Minibinder variants against a Lactiplantibacillus LytTR-type domain

The starting design was a 64-residue helical minibinder that laid its third helix across the target, an HTH LytTR-type domain-containing protein from Lactiplantibacillus. All structures and binding changes described here were computed, and none was measured experimentally.

Target sequence: MKVRVVTDKNSTEPRLTLTIPEDFPQREQLVAALAKISLTPATLPVSQHGQAVALPLTAIMFIEATGHNVAVHTPDAVYRASDSLTAIATTLPTNFQRVSKSAVVNVQRVYSLTKTLTGNLLAFQQSPKQLYVSRRYYRPLKLILEQKESSL

Starting binder: MVEEFIERFSEAKGEEFAAFAKRNRKEFEKLFEKGNGKDPDDDDVIQEAYRLYREYQDRKRGLW

Predicted complex (target, then binder):
Amino acid sequence: MKVRVVTDKNSTEPRLTLTIPEDFPQREQLVAALAKISLTPATLPVSQHGQAVALPLTAIMFIEATGHNVAVHTPDAVYRASDSLTAIATTLPTNFQRVSKSAVVNVQRVYSLTKTLTGNLLAFQQSPKQLYVSRRYYRPLKLILEQKESSL
Amino acid sequence: MVEEFIERFSEAKGEEFAAFAKRNRKEFEKLFEKGNGKDPDDDDVIQEAYRLYREYQDRKRGLW
């Protein structure tokens, strides 16, 4: 099967075109498999300044709990979630990884993981925010980040 | 202990952190009081120190 990728600067969403022989025996099976591919962005319900926001998961750098408050961080903002971090974490895709008892990171947003004099720190793309990684979570996170680099 | 902790963070984060820590010394003292007798390399203490400083930086940027 030949795969062709065409980029379009004006396109607002990805599009898949399937071209097959008219009487292709496995057409329904192939279509069903392709239909299972989901590109719809998932969101997390949060609030900012008392206003409800459906925050795209792709915008989230990390989520951190402090007491009964849960802060959701993006490069340019901080939001508040009403659910516990534990409840939120069960709903997140695998690109979200725990980094401490009270924090979860979006590994897709990570620029680097560095050992420093003050501990293990995550740096993020396009943001000066940093996130501490506890010693227990360092090695599993490092392996995931190395695997992400290899996939690119 | 507080002084040692502030010194290490100041070397990593710079003079802005040192100034922040001095102005908020009571917060830092409470942090170490919670960890009474604990290692200054305690993950919970270090994590909370980074959270406090990040909140300060976020407020300076108008994000909070």
């Amino acid at each position: 099967m030949k795969v062709r990728v065409v980029t379009d600067k004006n396109s607002t969403e990805p599009r898949l075109t399937l071209t097959i022989p008219e009487d292709f025996p496995q057409r329904e099976q192939l279509v069903a498999a392709l239909a299972k591919i989901s590109l719809t962005p998932a969101t997390l319900p949060v609030s900012q300044h008392g206003q409800a926001v459906a925050l795209p998961l792709t915008a989230i750098m990390f989520i951190e709990a402090t007491g009964h408050n849960v802060a959701v961080h993006t490069p340019d903002a901080v939001y508040r979630a009403s659910d516990s971090l534990t409840a939120i974490a069960t709903t997140l895709p695998t690109n979200f990884q725990r980094v401490s008892k009270s924090a979860v990171v979006n590994v897709q947003r990570v620029y680097s993981l560095t050992k420093t004099l003050t501990g293990n720190l995550l740096a993020f793309q396009q943001s000066p925010k940093q996130l501490y990684v506890s010693r227990r979570y360092y090695r599993p996170l490092k392996l995931i980040l190395e695997q992400k680099e290899s996939s690119l | 202990m507080v002084e040692e902790f502030i010194e290490r963070f100041s070397e990593a984060k710079g003079e802005e952190f040192a100034a922040f820590a001095k102005r908020n010394r009571k917060e830092f003292e409470k942090l170490f009081e919670k960890g009474n007798g604990k290692d200054p390399d305690d993950d919970d203490v270090i994590q909370e120190a980074y959270r406090l400083y990040r909140e300060y930086q976020d407020r300076k940027r108008g994000l909070w």

On helix 3, binder D43 and D44 paired with target R135 and K101, while I46, Q47 and Y50 gathered around target Y132. Further along, R54 and R61 formed salt bridges with target E64 and D76. Helix 1 touched target T118 and Q130. Below, residues belong to the binder unless marked as the target's, and the template is the best design so far, initially the starting one.

Variant 1. Y to R at position 50 and R to Y at 61 ranked far lower than the template, with no reliable pose. Y50 had rested on target T118, L121 and Y132, and R61 had paired with target D76. Putting charge on a largely nonpolar patch or losing the salt bridge could have been responsible.

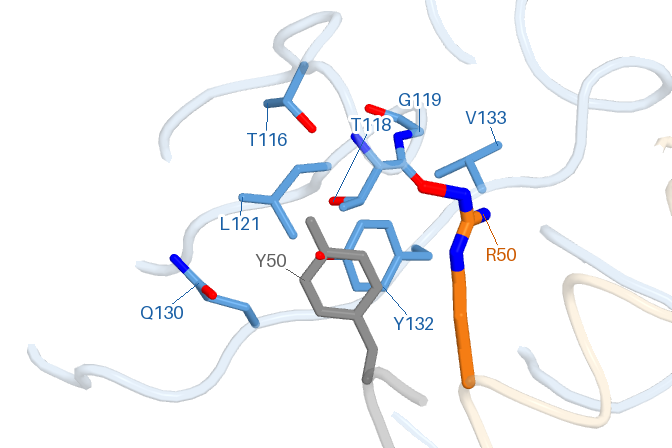
Y to R at 50 near target T118, L121 and Y132, with the old side chain gray, the new one orange and target residues blue. Dashes in these pictures mark polar contacts in a single prediction; some don't hold up in repeat predictions, and the text doesn't count them.

Variant 2. Q to E at position 47 and W to Y at 64 were predicted to be helpful, giving a new template. E47 kept the hydrogen bond to target S100 and the packing on target Y132, but lost the bond to target S102 and sat near the like-charged target E64. Y64 lay on target V78, as the tryptophan had. These contacts did not explain the gain.

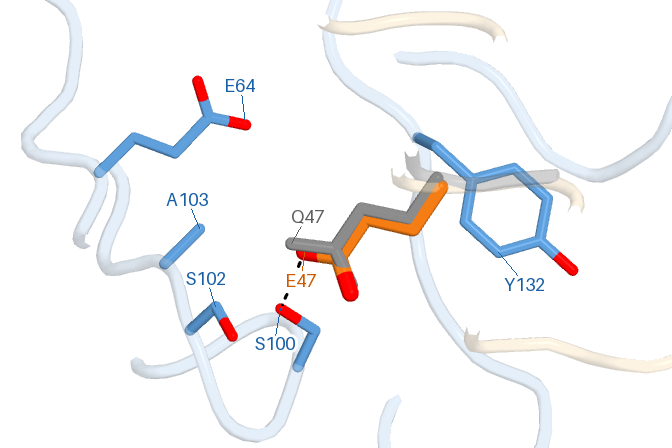
Q to E at 47 near target E64, S100, S102 and Y132.

Variant 3. With D to S at position 42, I to M at 46 and Y to V at 50, predicted affinity was higher, and all three were kept. The flexible M46 reached target T118 as well as Y132, and K13 also met target T118. V50 still covered target L121 and Y132, so the tyrosine's hydrogen bond to target T118 appeared dispensable. Position 42 only grazed target R135 before and after.

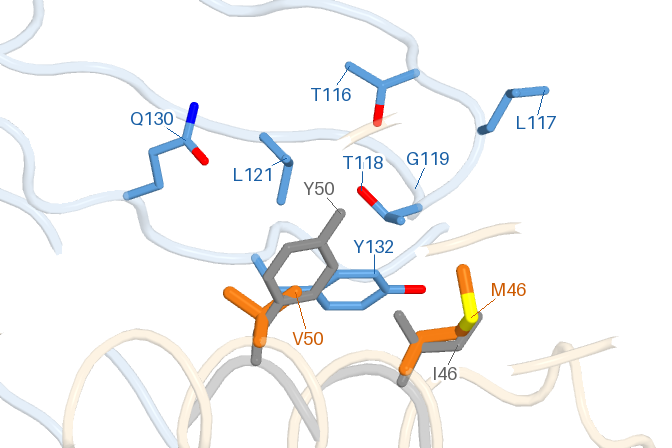
Y to V at 50 and I to M at 46 near target T118, L121 and Y132.

Variant 4. S to W at position 42, R to L at 54 and L to H at 63 ranked much lower and left the pose uncertain. Positions 42 and 63 had lain by target R135 and D76. R54 had packed on target F62 and K129, paired with target E64 and hydrogen-bonded to the target Q130 backbone. Leucine cannot supply those polar interactions, a plausible part of the loss.

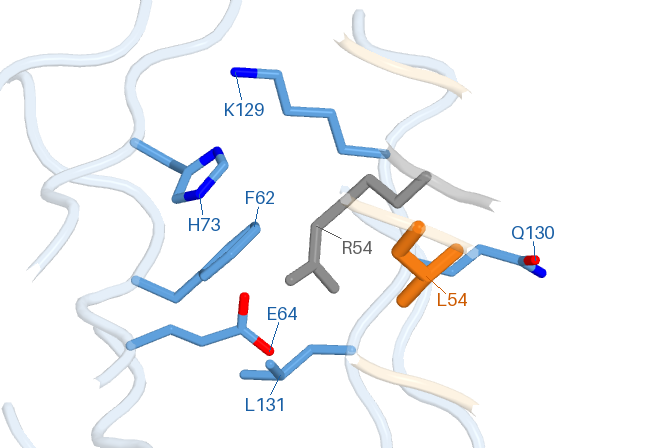
R to L at 54 near target F62, E64, K129 and Q130.

Variant 5. D to F at position 58 and L to Y at 63 were predicted to be harmful. F58 traded a salt bridge with target K129 for packing on target P128 and K129, while Y63 stayed against target D76. R61 lost its hold on target P75, D76 and P128, perhaps displaced by the new rings.

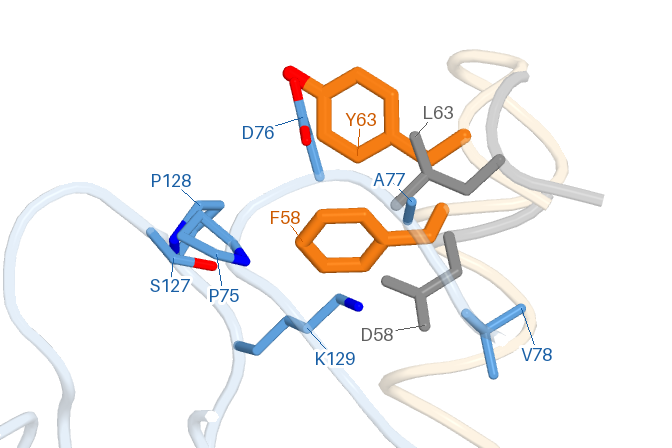
D to F at 58 and L to Y at 63 near target D76, P128 and K129.

Variant 6. Predicted affinity was far lower with D to M at position 41, R to G at 51 and R to I at 54, and no dependable pose emerged. D41 had made a backbone hydrogen bond to target R135. Both arginines beside the acidic target E64 were gone, and glycine may also have weakened helix 3.

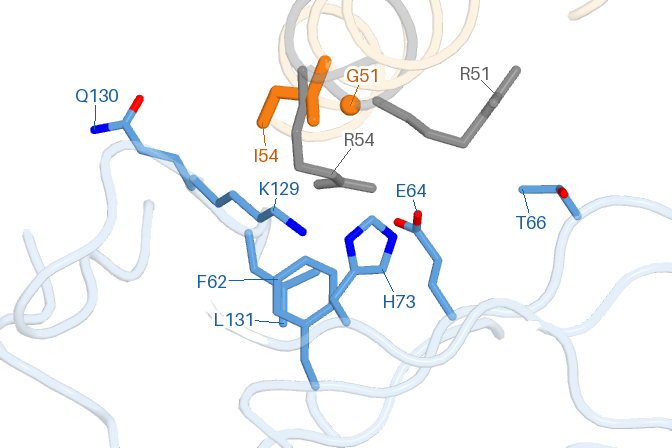
R to I at 54 and R to G at 51, overlaid on the template's pose near target F62, E64 and T66.

Variant 7. A to L at position 12 and F to A at 17 ranked higher and were carried forward. A12 had touched only target T118, whereas L12 also reached target G119, L121 and Y132. R8 took up contact with target T118 as F9, K13 and M46 left it, and K13 settled on target L121. Position 17 had no lasting target contact, so fuller nonpolar packing by leucine was the likelier cause.

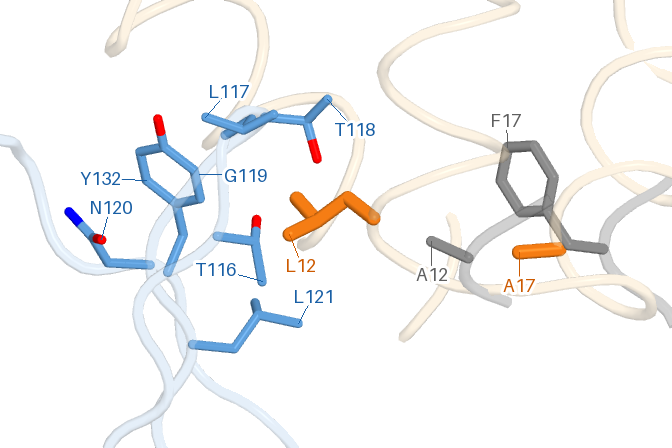
A to L at 12 and F to A at 17, with target T118, G119, L121 and Y132.

Variant 8. L to F at position 12 and E to N at 47 were predicted to be very harmful. F12 kept leucine's partners and added target T116, but R8 came off target T118 and K13 off target L121, suggesting that the ring shifted helix 1. The shorter N47 hydrogen-bonded to target S102 instead of S100.

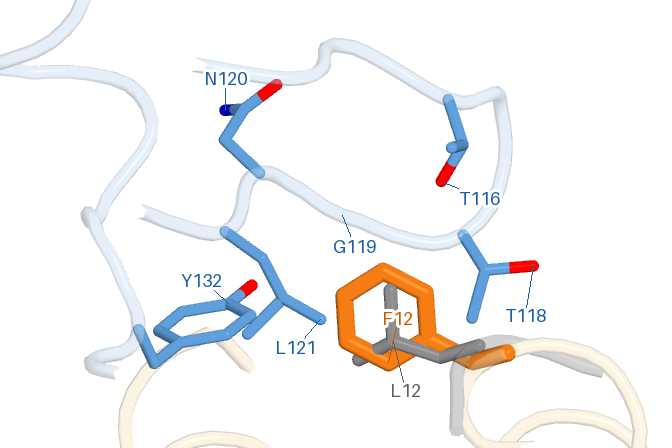
L to F at 12 near target T116, T118, L121 and Y132.

Variant 9. L to A at position 12, K to M at 13 and M to P at 46 ranked far below the template. A12 touched only target T116, giving up leucine's patch. M13 packed on target L121 and Q130 without lysine's hydrogen bond to the latter. P46 touched target T118 and Y132, but proline may have distorted helix 3, where D43 lost its packing on target R135.

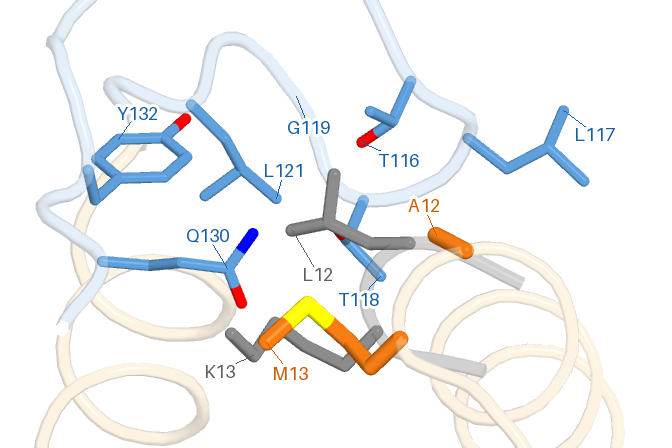
L to A at 12 and K to M at 13 near target T116, L121 and Q130.

Variant 10. E to Q at position 11, K to E at 13 and R to A at 51 gave much lower predicted affinity and no trustworthy pose. E11 had rested on target T118. Charge reversal beside target L121 and Q130 may have contributed, as may removing the arginine that covered target E64 and T66.

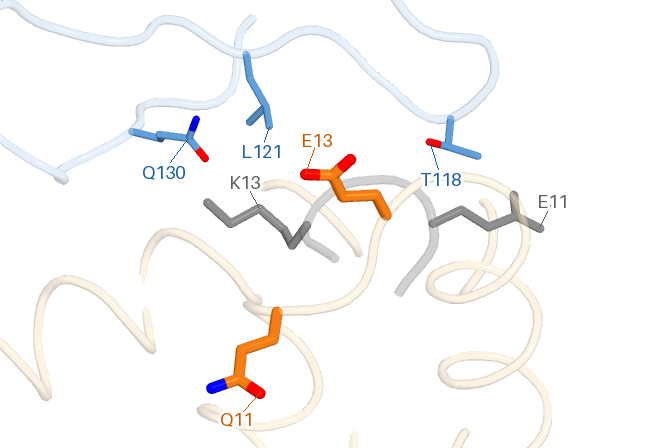
K to E at 13 and E to Q at 11, overlaid on the template's pose near target T118, L121 and Q130.

Variant 11. K to M at position 13, P to V at 40 and E to A at 48 were predicted to be helpful, and this became the template. M13 lost the hydrogen bond to target Q130 but stayed on target L121, a natural partner for a nonpolar side chain. Positions 40 and 48 had no persistent target contact, though they could have acted through the fold. The result suggested that variant 9 had suffered from its other replacements.

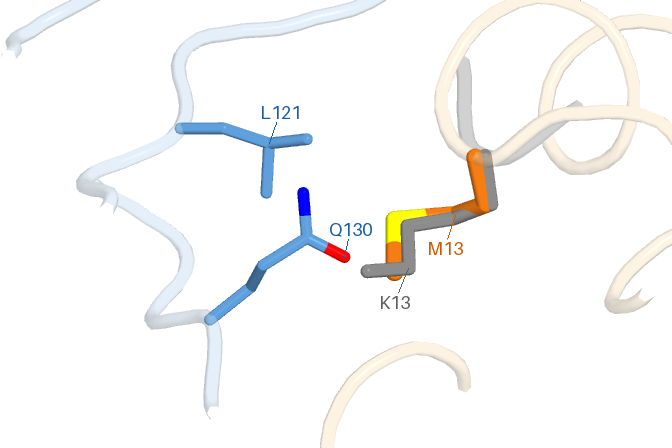
K to M at 13 near target L121 and Q130.

Variant 12. E to K at position 11, K to R at 30 and D to G at 39 were predicted to be harmless, and the template stayed. K11 only brushed target T118, where E11 had packed, and the other two positions remained off the interface. A hydrogen bond to target R135 passed from the D41 backbone to S42.

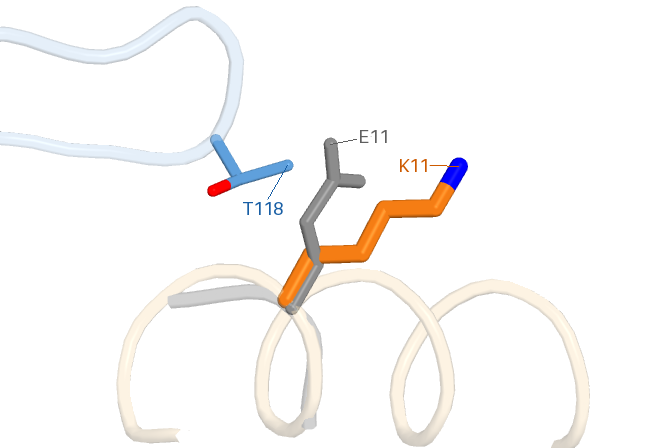
E to K at 11 near target T118.

Variant 13. M to Q at position 13, D to S at 43 and E to R at 47 ranked far lower, without a credible pose. M13 had covered target L121, and E47 had bonded to target S100. D43 had hydrogen-bonded to target Y132 and held target R135 by both backbone and charge. Serine cannot form that salt bridge, and R47 added positive charge near a basic part of the target, so either could have mattered.

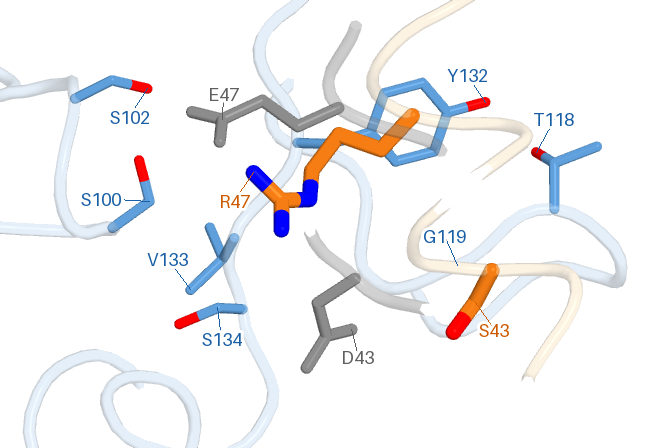
E to R at 47 and D to S at 43 near target S100, Y132 and S134.

Variant 14. E to K at position 11 and E to K at 27 left predicted affinity about the same and were not kept. K11 packed on target T118 as glutamate had, while position 27 stayed away from the target. Neither charge seemed important.

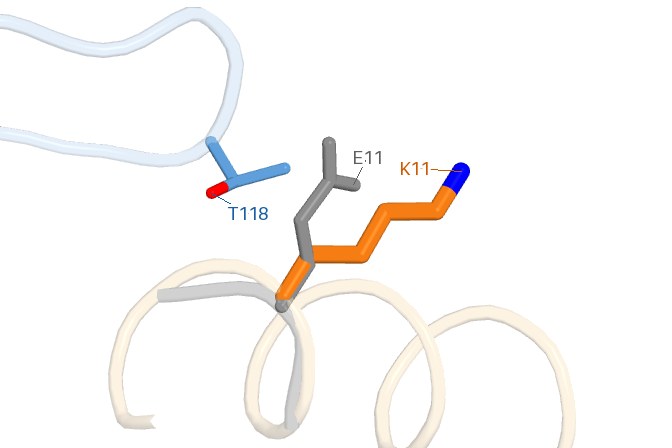
E to K at 11 beside target T118.

Variant 15. E to K at position 11 and F to L at 32 ranked about level with the template, which was retained. K11 again lay on target T118, and position 32 remained outside the interface. R8 gained a backbone hydrogen bond to target T118 while L12 slipped off target T118 and L121, changes that may have offset each other.

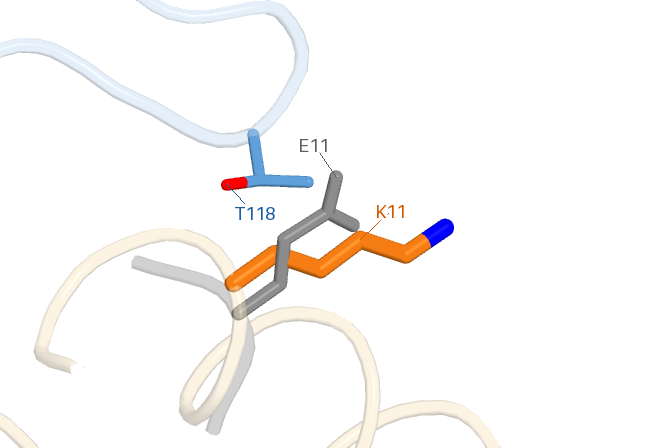
Target T118 and the replacement of E to K at 11.

Variant 16. R to E at position 51, R to Y at 61 and Y to K at 64 were predicted to be strongly harmful, and no clear pose was found. In the template, R51 paired with target E64, which glutamate would be expected to repel. The salt bridge to target D76 and the ring on target V78 were removed too, so the cause could not be isolated.

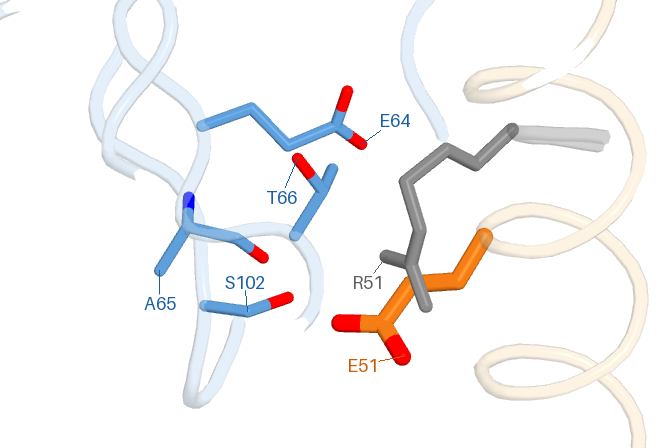
R to E at 51 near target E64 and T66.

Variant 17. With L to I at position 12 and R to W at 54, predicted affinity was lower. I12 kept all of leucine's partners. W54 packed along target P128, K129 and Q130 and hydrogen-bonded to the last, but gave up target F62 and E64. R61 also lost its bonds to target P75 and D76. New contacts from D58 to target K129 and from L63 to target A77 and V78 apparently did not compensate.

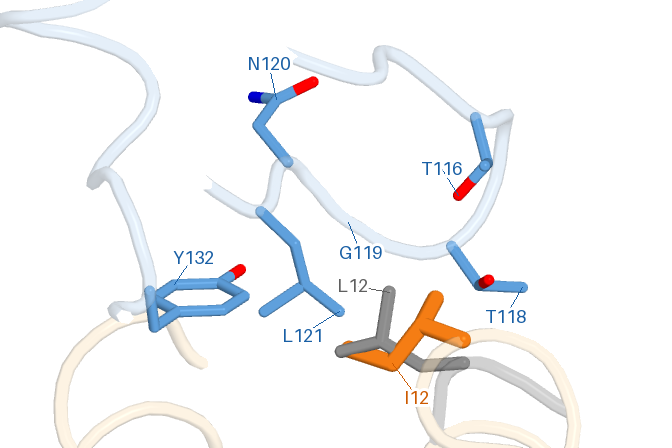
L to I at 12 near target T118, G119, L121 and Y132.

Variant 18. R to Q at position 54, D to E at 58 and R to Q at 61 ranked much lower. The longer E58 gained a hydrogen bond to target H73 and a salt bridge with target K129. Q54 still bonded to the target Q130 backbone but left target F62 and E64, Q61 merely skimmed target P128, and V50 came off target L121. Losing both arginine salt bridges probably outweighed the additions.

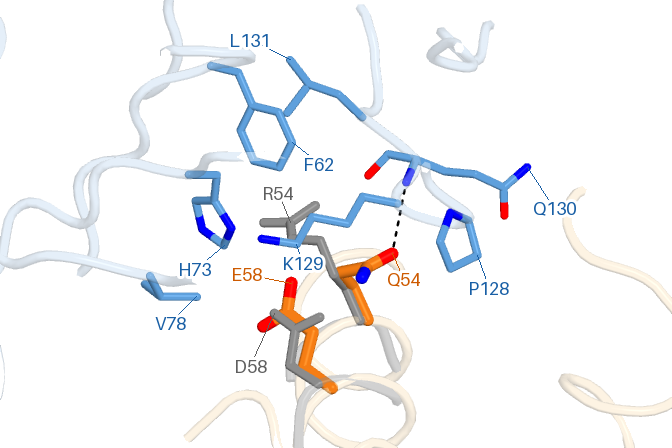
R to Q at 54 and D to E at 58 near target F62, H73, K129 and Q130.

Variant 11 was the best design overall, combining its own replacements with those of variants 2, 3 and 7. It ranked far higher than the start, and its interface was predicted with confidence.

Final binder: MVEEFIERFSELMGEEAAAFAKRNRKEFEKLFEKGNGKDVDSDDVMEAAVRLYREYQDRKRGLY

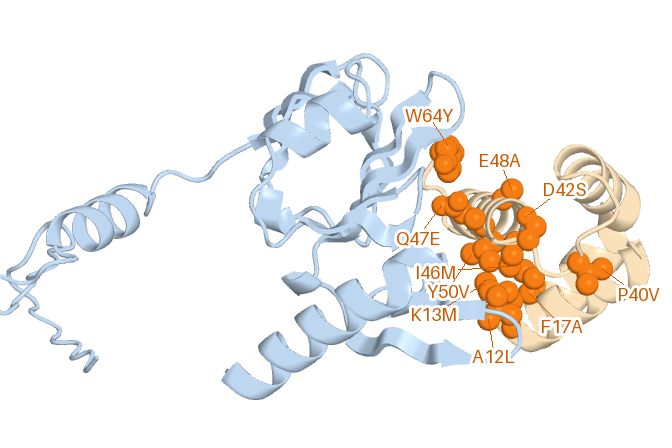
The final complex, with the target pale blue, the binder pale orange and side chains that differ from the start as orange spheres.

The predictions favored a nonpolar center with matched charges around it. The surface formed by target T118, L121 and Y132 suited leucine at binder position 12, methionine at 13 and 46, and valine at 50. Acidic D41, D43 and D44 faced target R135 and K101, and E47 bonded to target S100. Arginines at 51 and 54 met target E64, another at 61 met target D76, and Y64 covered target V78. Position 11 tolerated either charge.

Every variant that replaced R51, R54 or R61 ranked lower, although each carried other replacements too. With the same caution, the predictions argued against phenylalanine or alanine at 12, charge at 50, glycine or proline in helix 3, and bulky rings that gained packing at the expense of salt bridges.